A minibinder for a DUF465 domain-containing protein

A methionine lay in the middle of the site, its flexible, nonpolar side chain exposed on the face of a helix. It belonged to the target, a DUF465 domain-containing protein from Flavobacteriales, of which this sequence may be a single domain.

Target: MASLKYQVLIEMRDNIIDYLEKEKGINEDALKAYEDGPIKDSTEEIKVMRERERIKLRDRIFELKRHIEVIKRMYPNE

Starting binder: SPKNMSLEEIEELIAYAIENPDEKFITELGKAIARQPEDPIKLFLDANKKVIKKFPKLDIIKVWKVFAKIAEAVVDKMEELAKQ

Predicted complex (target, then binder):
Amino acid sequence: MASLKYQVLIEMRDNIIDYLEKEKGINEDALKAYEDGPIKDSTEEIKVMRERERIKLRDRIFELKRHIEVIKRMYPNE
Amino acid sequence: SPKNMSLEEIEELIAYAIENPDEKFITELGKAIARQPEDPIKLFLDANKKVIKKFPKLDIIKVWKVFAKIAEAVVDKMEELAKQ
Repeated sequence: MASLKYQVLIEMRDNIIDYLEKEKGINEDALKAYEDGPIKDSTEEIKVMRERERIKLRDRIFELKRHIEVIKRMYPNE
Repeated sequence: SPKNMSLEEIEELIAYAIENPDEKFITELGKAIARQPEDPIKLFLDANKKVIKKFPKLDIIKVWKVFAKIAEAVVDKMEELAKQ
């Protein structure tokens, strides 16, 4: 049976992970808006802006994924 | 005598502890939370959820470490009080 300290720490970890997963999901949804459908007649300026936004969103998603994995590994000792 | 603390007060004190880590302050904060008349663990965890949003994602490891120290102080005090 897990100690009270361990139970509290696990619940804390799970709450942090839940928050980060939700933040990641928001950025993933935003990325879909920038990757869906070609913009055939857009100016070069618009194409550059969209690519920069895609890069920013991919970077945020990658960073959030990394933090989630780190928190999962910060398991309290038994 | 112990004071009743609101969720907002606990949130502010936890955020302060993260920005100004001090073992004595963390211990006293945990004791104060443990003495709350309602569910101290739920109150602490609810405050944590709000505090997480205040810090950049790059600080999440620091936030976790301070949360863990406060949680230990809360539980230690609750167990001490339960023996009385």

Every structure and effect on binding below is a computed estimate, presumably reasonable but never measured.

The binder initially met the target with its third and fourth helices. Its Phe44, Leu45, Trp64 and Phe67 surrounded that methionine, target Met12. Each round mutated the best design so far, called the baseline, and mutations always refer to the binder.

Round 1, Lys53→Ala/Asp76→Asn, was predicted to destabilize the complex. On helix 3, alanine still touched target Tyr19. On helix 4, the uncharged asparagine lost the salt bridge to target Lys5, although binder Glu72 formed one instead. Neither mutation could be blamed separately.

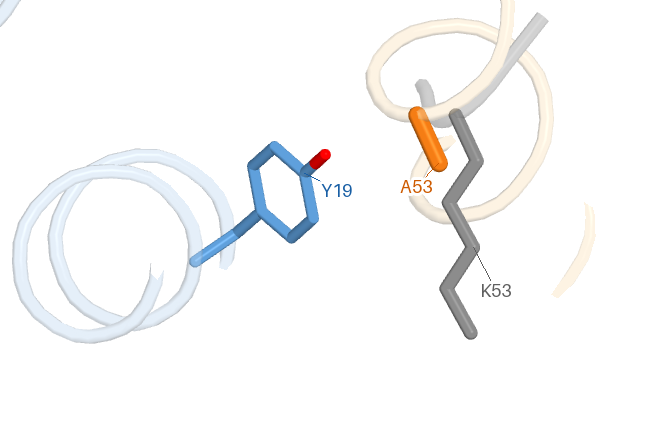
Lys53→Ala beside target Tyr19, with the old side chain in gray, the new one in orange and the target in blue. Dashes in these pictures mark polar contacts in a single prediction; the text goes by what most predictions agree on, which may be fewer bonds.

Round 2 tried Phe44→Tyr/Val75→Ala, and the predicted effect was neutral. Tyrosine on helix 3 only grazed target Met12, where phenylalanine had packed, while alanine on helix 4 stayed against target Leu4 and Lys5. Binder Lys53 left target Tyr19, but binder Glu72 and Met78 reached target Lys5 and Leu4, perhaps compensating.

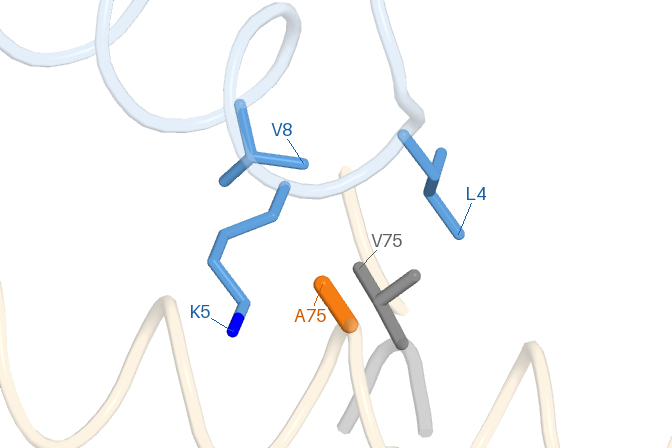
Val75→Ala with target Leu4, Lys5 and Val8.

In round 3, Phe67→Ile/Asp76→Ala had a negative predicted effect. The helix 4 phenylalanine had spanned target Met12 and Ile16, whereas isoleucine reached only Met12. Alanine removed the salt bridge to target Lys5, and helix 3 lost some packing too, so the cost may have been shared.

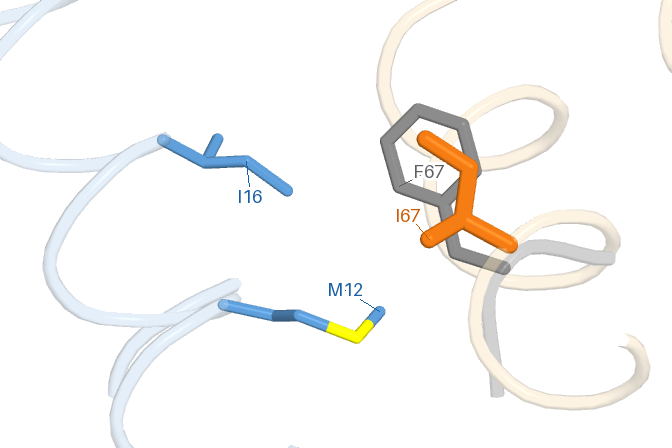
Phe67→Ile with target Met12 and Ile16.

Lys49→Arg/Lys53→Glu, in round 4, was predicted to destabilize the complex. These helix 3 positions kept their respective target partners, Asn15 and Tyr19, while binder Trp64 slipped off target Leu9. The charge reversal may have mattered, but the contacts explained little.

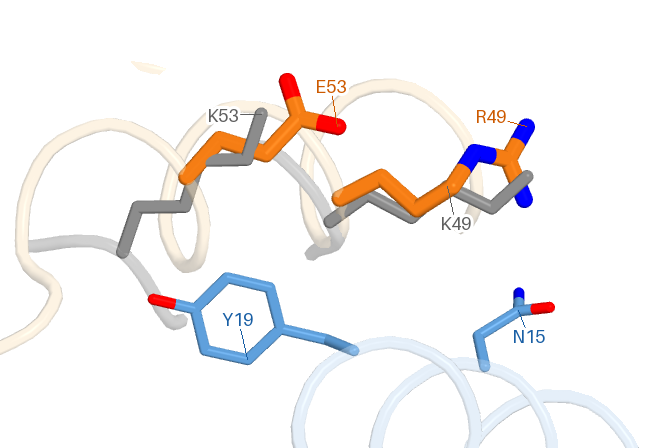
Lys49→Arg/Lys53→Glu with target Asn15 and Tyr19.

Round 5 combined Ile41→Met/Lys53→Gln, with a strongly negative predicted effect. The original side chains, far apart along helix 3, had rested on target Leu4 and Val8 and on target Tyr19, respectively. The variant could not be placed reliably on the target, leaving no new contacts to interpret.

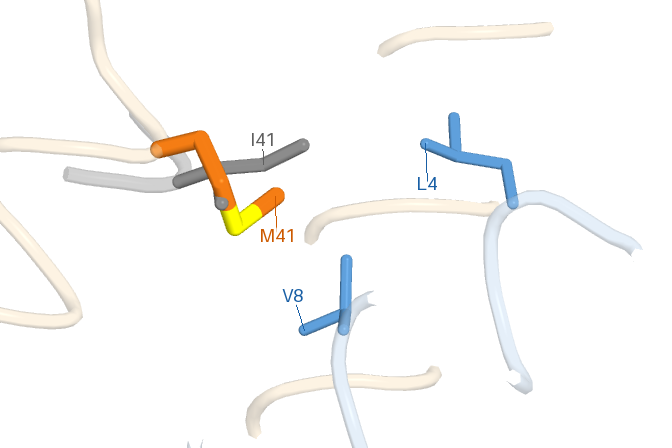
Ile41→Met with target Leu4 and Val8.

Round 6, Ala71→Asp, was predicted to destabilize the complex severely. This helix 4 alanine had just brushed target Val8, Leu9 and Met12, and with aspartate no dependable arrangement emerged. A carboxylate pushed against those nonpolar residues would probably shed water without finding a partner. Even a lightly touching position can have strict requirements.

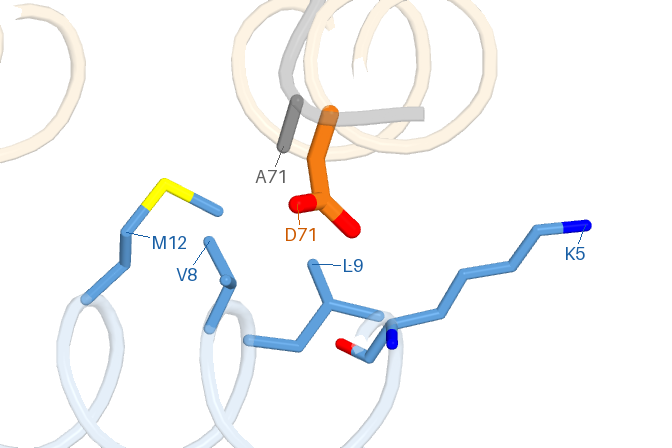
Ala71→Asp with target Lys5, Val8, Leu9 and Met12.

For Ile41→Leu, in round 7, the predicted effect was negative. Leucine still met target Leu4 and Val8, and binder Ala71 even gained contact with target Met12, so no missing partner explained it. Shape may have, since isoleucine branches at the beta carbon, next to the backbone, and leucine one carbon farther out.

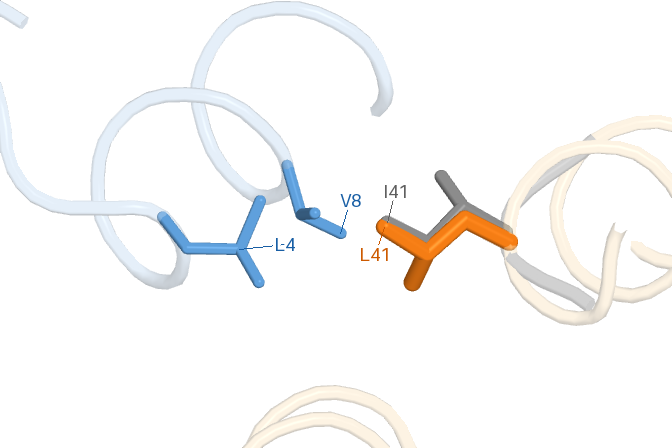
Ile41→Leu with target Leu4 and Val8.

In round 8, Ile60→Glu was predicted to destabilize the complex. The helix 4 isoleucine had lain against target Ile16 and His67, and the variant's placement was too uncertain to read. A charged group presumably made a poor substitute for that nonpolar packing.

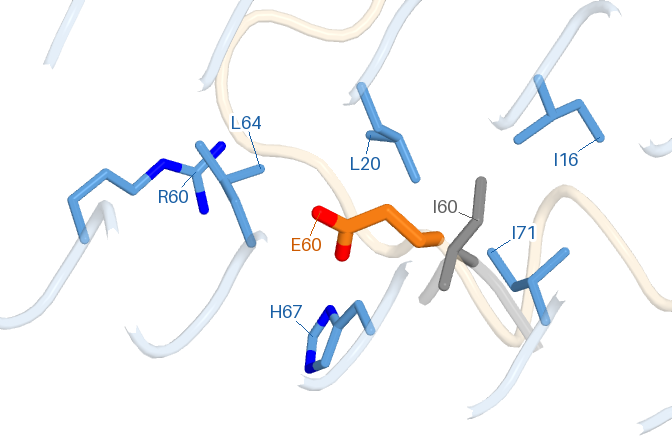
Ile60→Glu with target Ile16, Leu20, His67 and Ile71 among its neighbors.

In round 9, Lys57→Trp was predicted to stabilize the complex. From the loop between helices 3 and 4, lysine had scarcely reached target His67. Tryptophan lay against target Tyr19, Glu23, Arg60, Glu63, Leu64 and His67. Its broad ring probably covered enough surface, including the carbon stems of charged side chains, to outweigh binder Ile41 leaving target Leu4. This variant became the baseline.

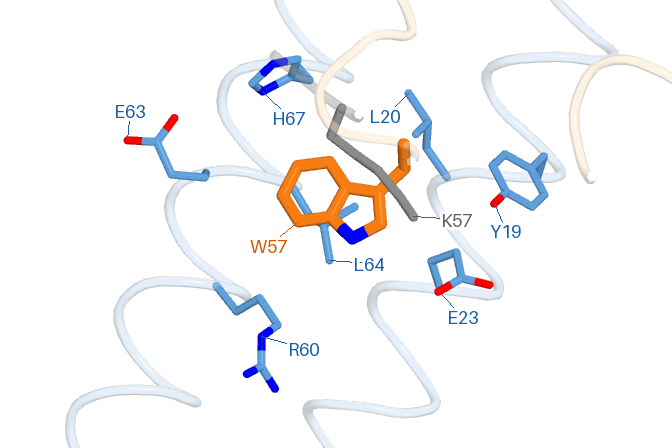
Lys57→Trp with target Tyr19, Leu20, Glu23, Arg60, Glu63, Leu64 and His67.

Round 10, Ile41→Val, left predicted stability about the same. Valine touched target Val8 as isoleucine had. Both are beta-branched, which, given the leucine result, suggested that branching mattered more here than size. The baseline kept isoleucine.

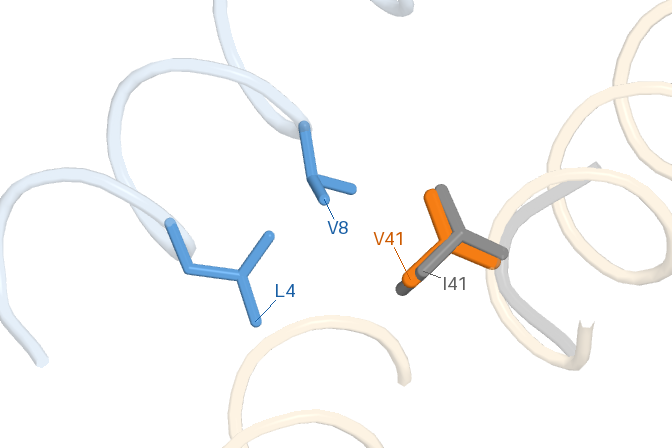
Ile41→Val with target Leu4 and Val8.

The predicted effect of Glu79→Tyr, in round 11, was neutral. Late in helix 4, both side chains merely skimmed target Leu4, so the added ring apparently found little to cover.

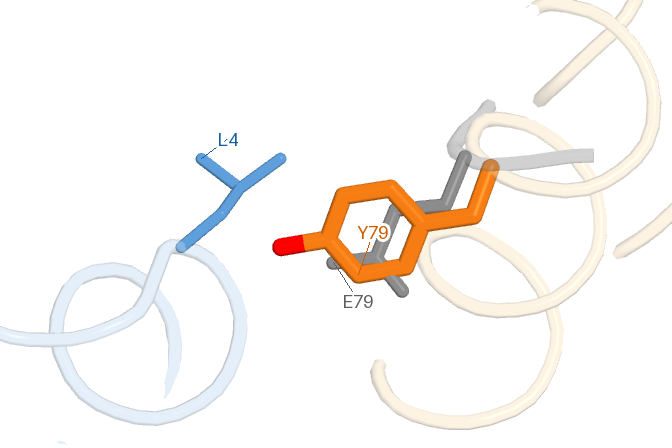
Glu79→Tyr with target Leu4.

Round 12 paired Phe44→Leu/Phe67→Leu, and the predicted effect was positive. Binder Phe44 had packed against target Val8 and Met12, and binder Phe67 against target Met12 and Ile16. The first leucine only brushed Val8, and the second only brushed Met12 and Ile16. These lighter contacts did not explain the gain, though smaller side chains may have let the helices settle more comfortably. Both mutations entered the baseline, their separate contributions unknown.

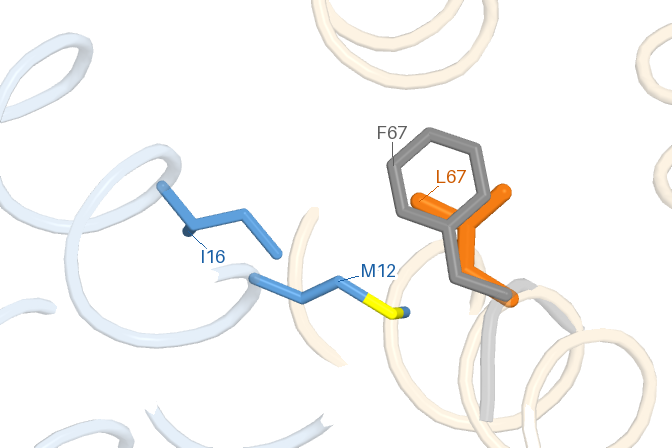
Phe67→Leu with target Met12 and Ile16.

Ala68→Lys/Asp76→Thr, in round 13, made no appreciable predicted difference. On helix 4, alanine had lightly touched target Leu9 and Met12. Lysine packed against target Leu9 and Pro76 and hydrogen-bonded to the backbone of target Pro76 and Glu78, while threonine gave up the salt bridge to target Lys5. The changes may have cancelled, or each may have mattered little.

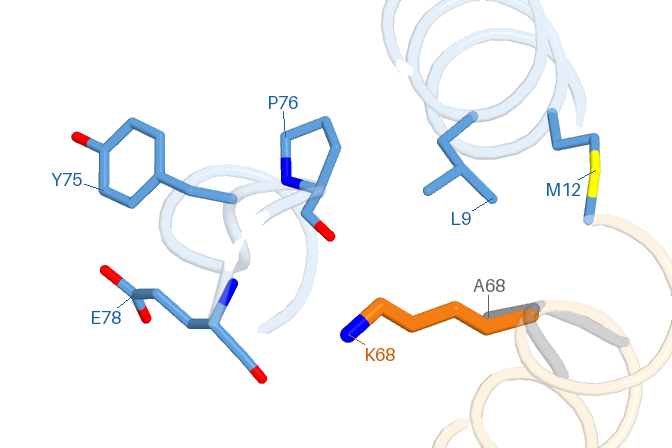
Ala68→Lys with target Leu9, Met12, Tyr75, Pro76 and Glu78.

Round 14 tested Thr27→Asp/Glu72→Gln, with a neutral predicted effect. Position 27, on helix 2, had no lasting target contact in either form. Glutamine on helix 4 stayed against target Lys5 and added target Leu9, without evident benefit.

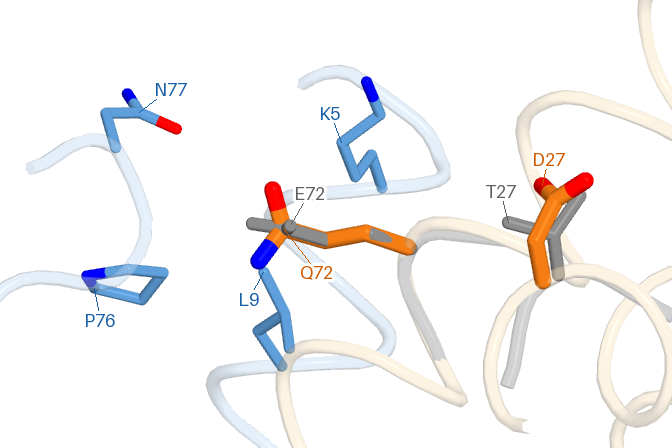
Thr27→Asp/Glu72→Gln with target Lys5, Leu9, Pro76 and Asn77.

Round 15, Glu11→Val, was predicted to stabilize the complex. Neither side chain at this helix 1 position held any steady contact with the target. Elsewhere, binder Leu44 and Asn48 packed against target Met12 as binder Leu45 left it, and Asn48 hydrogen-bonded to its backbone. The benefit was presumably indirect, perhaps a shift in how the binder's helices sat together. The baseline took on the valine.

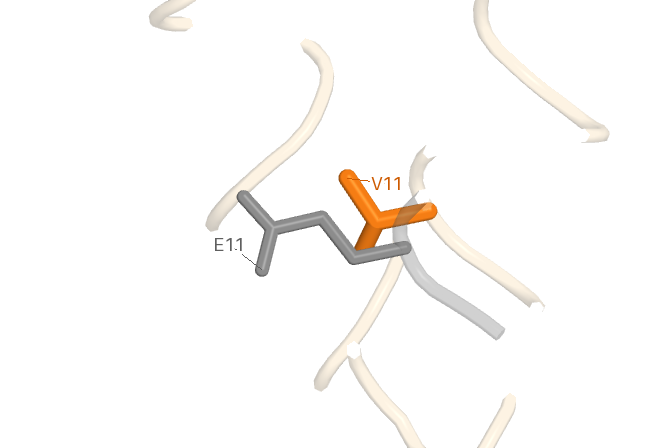
Glu11→Val, with no target residue near enough to draw.

In round 16, Asp76→Pro left the complex's predicted stability essentially unchanged. Proline abolished the salt bridge to target Lys5 and made no steady contact of its own. The bridge therefore seemed dispensable, as exposed ion pairs often are because water competes for them. That cast some suspicion on the accompanying mutations in rounds 1 and 3, although the baseline had changed since.

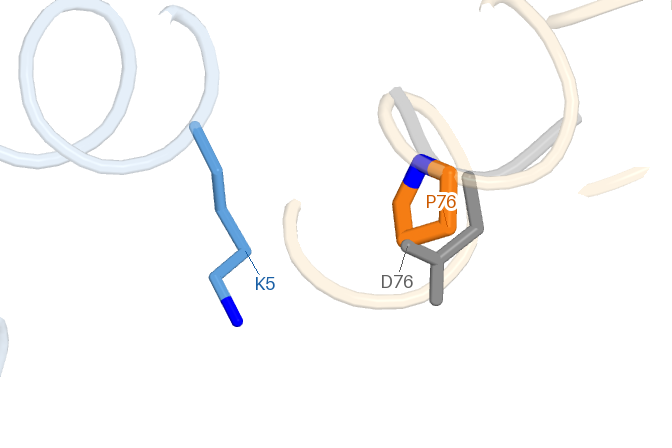
Asp76→Pro with target Lys5.

Ile61→Thr, in round 17, had a neutral predicted effect. Isoleucine on helix 4 had touched target His67, Val70 and Met74, while the smaller, more polar threonine kept only Met74. The lost packing apparently contributed little.

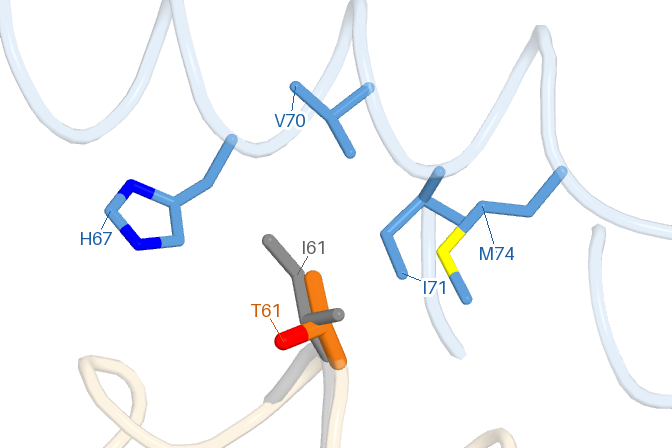
Ile61→Thr with target His67, Val70, Ile71 and Met74.

Round 18, Ile41→Val/Leu58→Asn, was predicted neither to stabilize nor to destabilize the complex. Valine again preserved the contact with target Val8, and loop position 58 stayed at the fringe of target His67 with either side chain.

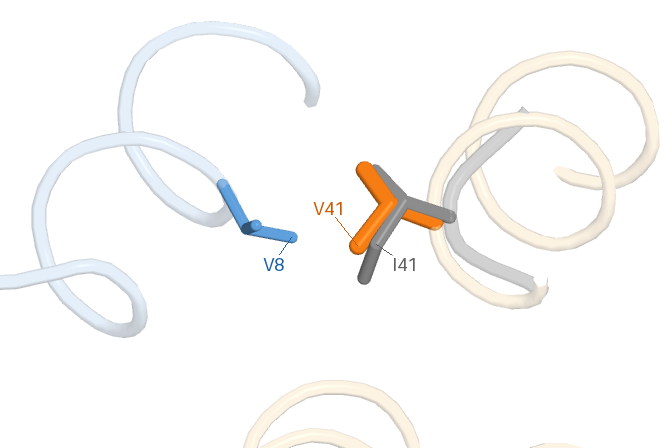
Ile41→Val with target Val8.

Round 19 tried Lys49→Phe/Trp57→Tyr, and the predicted effect was negative. Lysine had lain against target Asn15, and tryptophan against target Arg60, Glu63, Leu64 and His67. Neither replacement kept a steady contact, though binder Glu72 reached target Leu9. Round 9 made the lost tryptophan a plausible cause, but the two mutations were not separated.

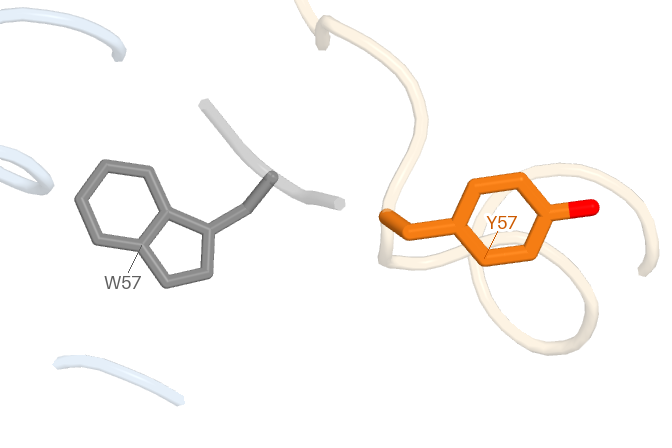
Trp57→Tyr, with the old binder laid onto the new pose and no target residue near enough to draw.

The best design overall was the round 15 baseline, carrying Glu11→Val/Phe44→Leu/Lys57→Trp/Phe67→Leu. Together these mutations were predicted to stabilize the complex greatly relative to the start, and the interface was modelled with confidence.

Final binder: SPKNMSLEEIVELIAYAIENPDEKFITELGKAIARQPEDPIKLLLDANKKVIKKFPWLDIIKVWKVLAKIAEAVVDKMEELAKQ

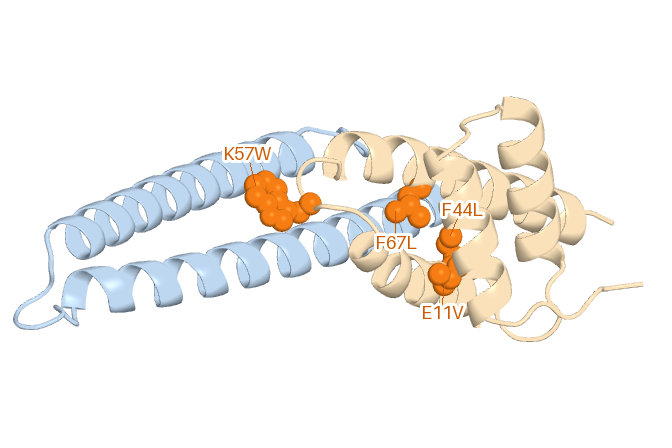
The whole final complex, with the target in pale blue, the binder in pale orange and the side chains that differ from the start as orange spheres.

For this target, the predictions favored a largely nonpolar binder face around target Met12 and Ile16, extended toward target Leu64 and His67 by a tryptophan at binder position 57. Binder Trp64 spread across the core and binder Ile52 met target Ile16 and Tyr19, though neither was varied. On the binder, the predictions also favored beta-branched isoleucine or valine at 41, isoleucine at 60, a small alanine at 71, leucines at 44 and 67 taken together, and valine at 11, away from the interface. Lysines at 49 and 53 looked worth keeping, although they were only replaced in paired mutations. Binder positions 58, 61, 68, 72, 75, 76 and 79 appeared more tolerant. The changes to avoid were acidic side chains at 60 or 71, leucine and possibly methionine at 41, and probably a smaller ring at 57.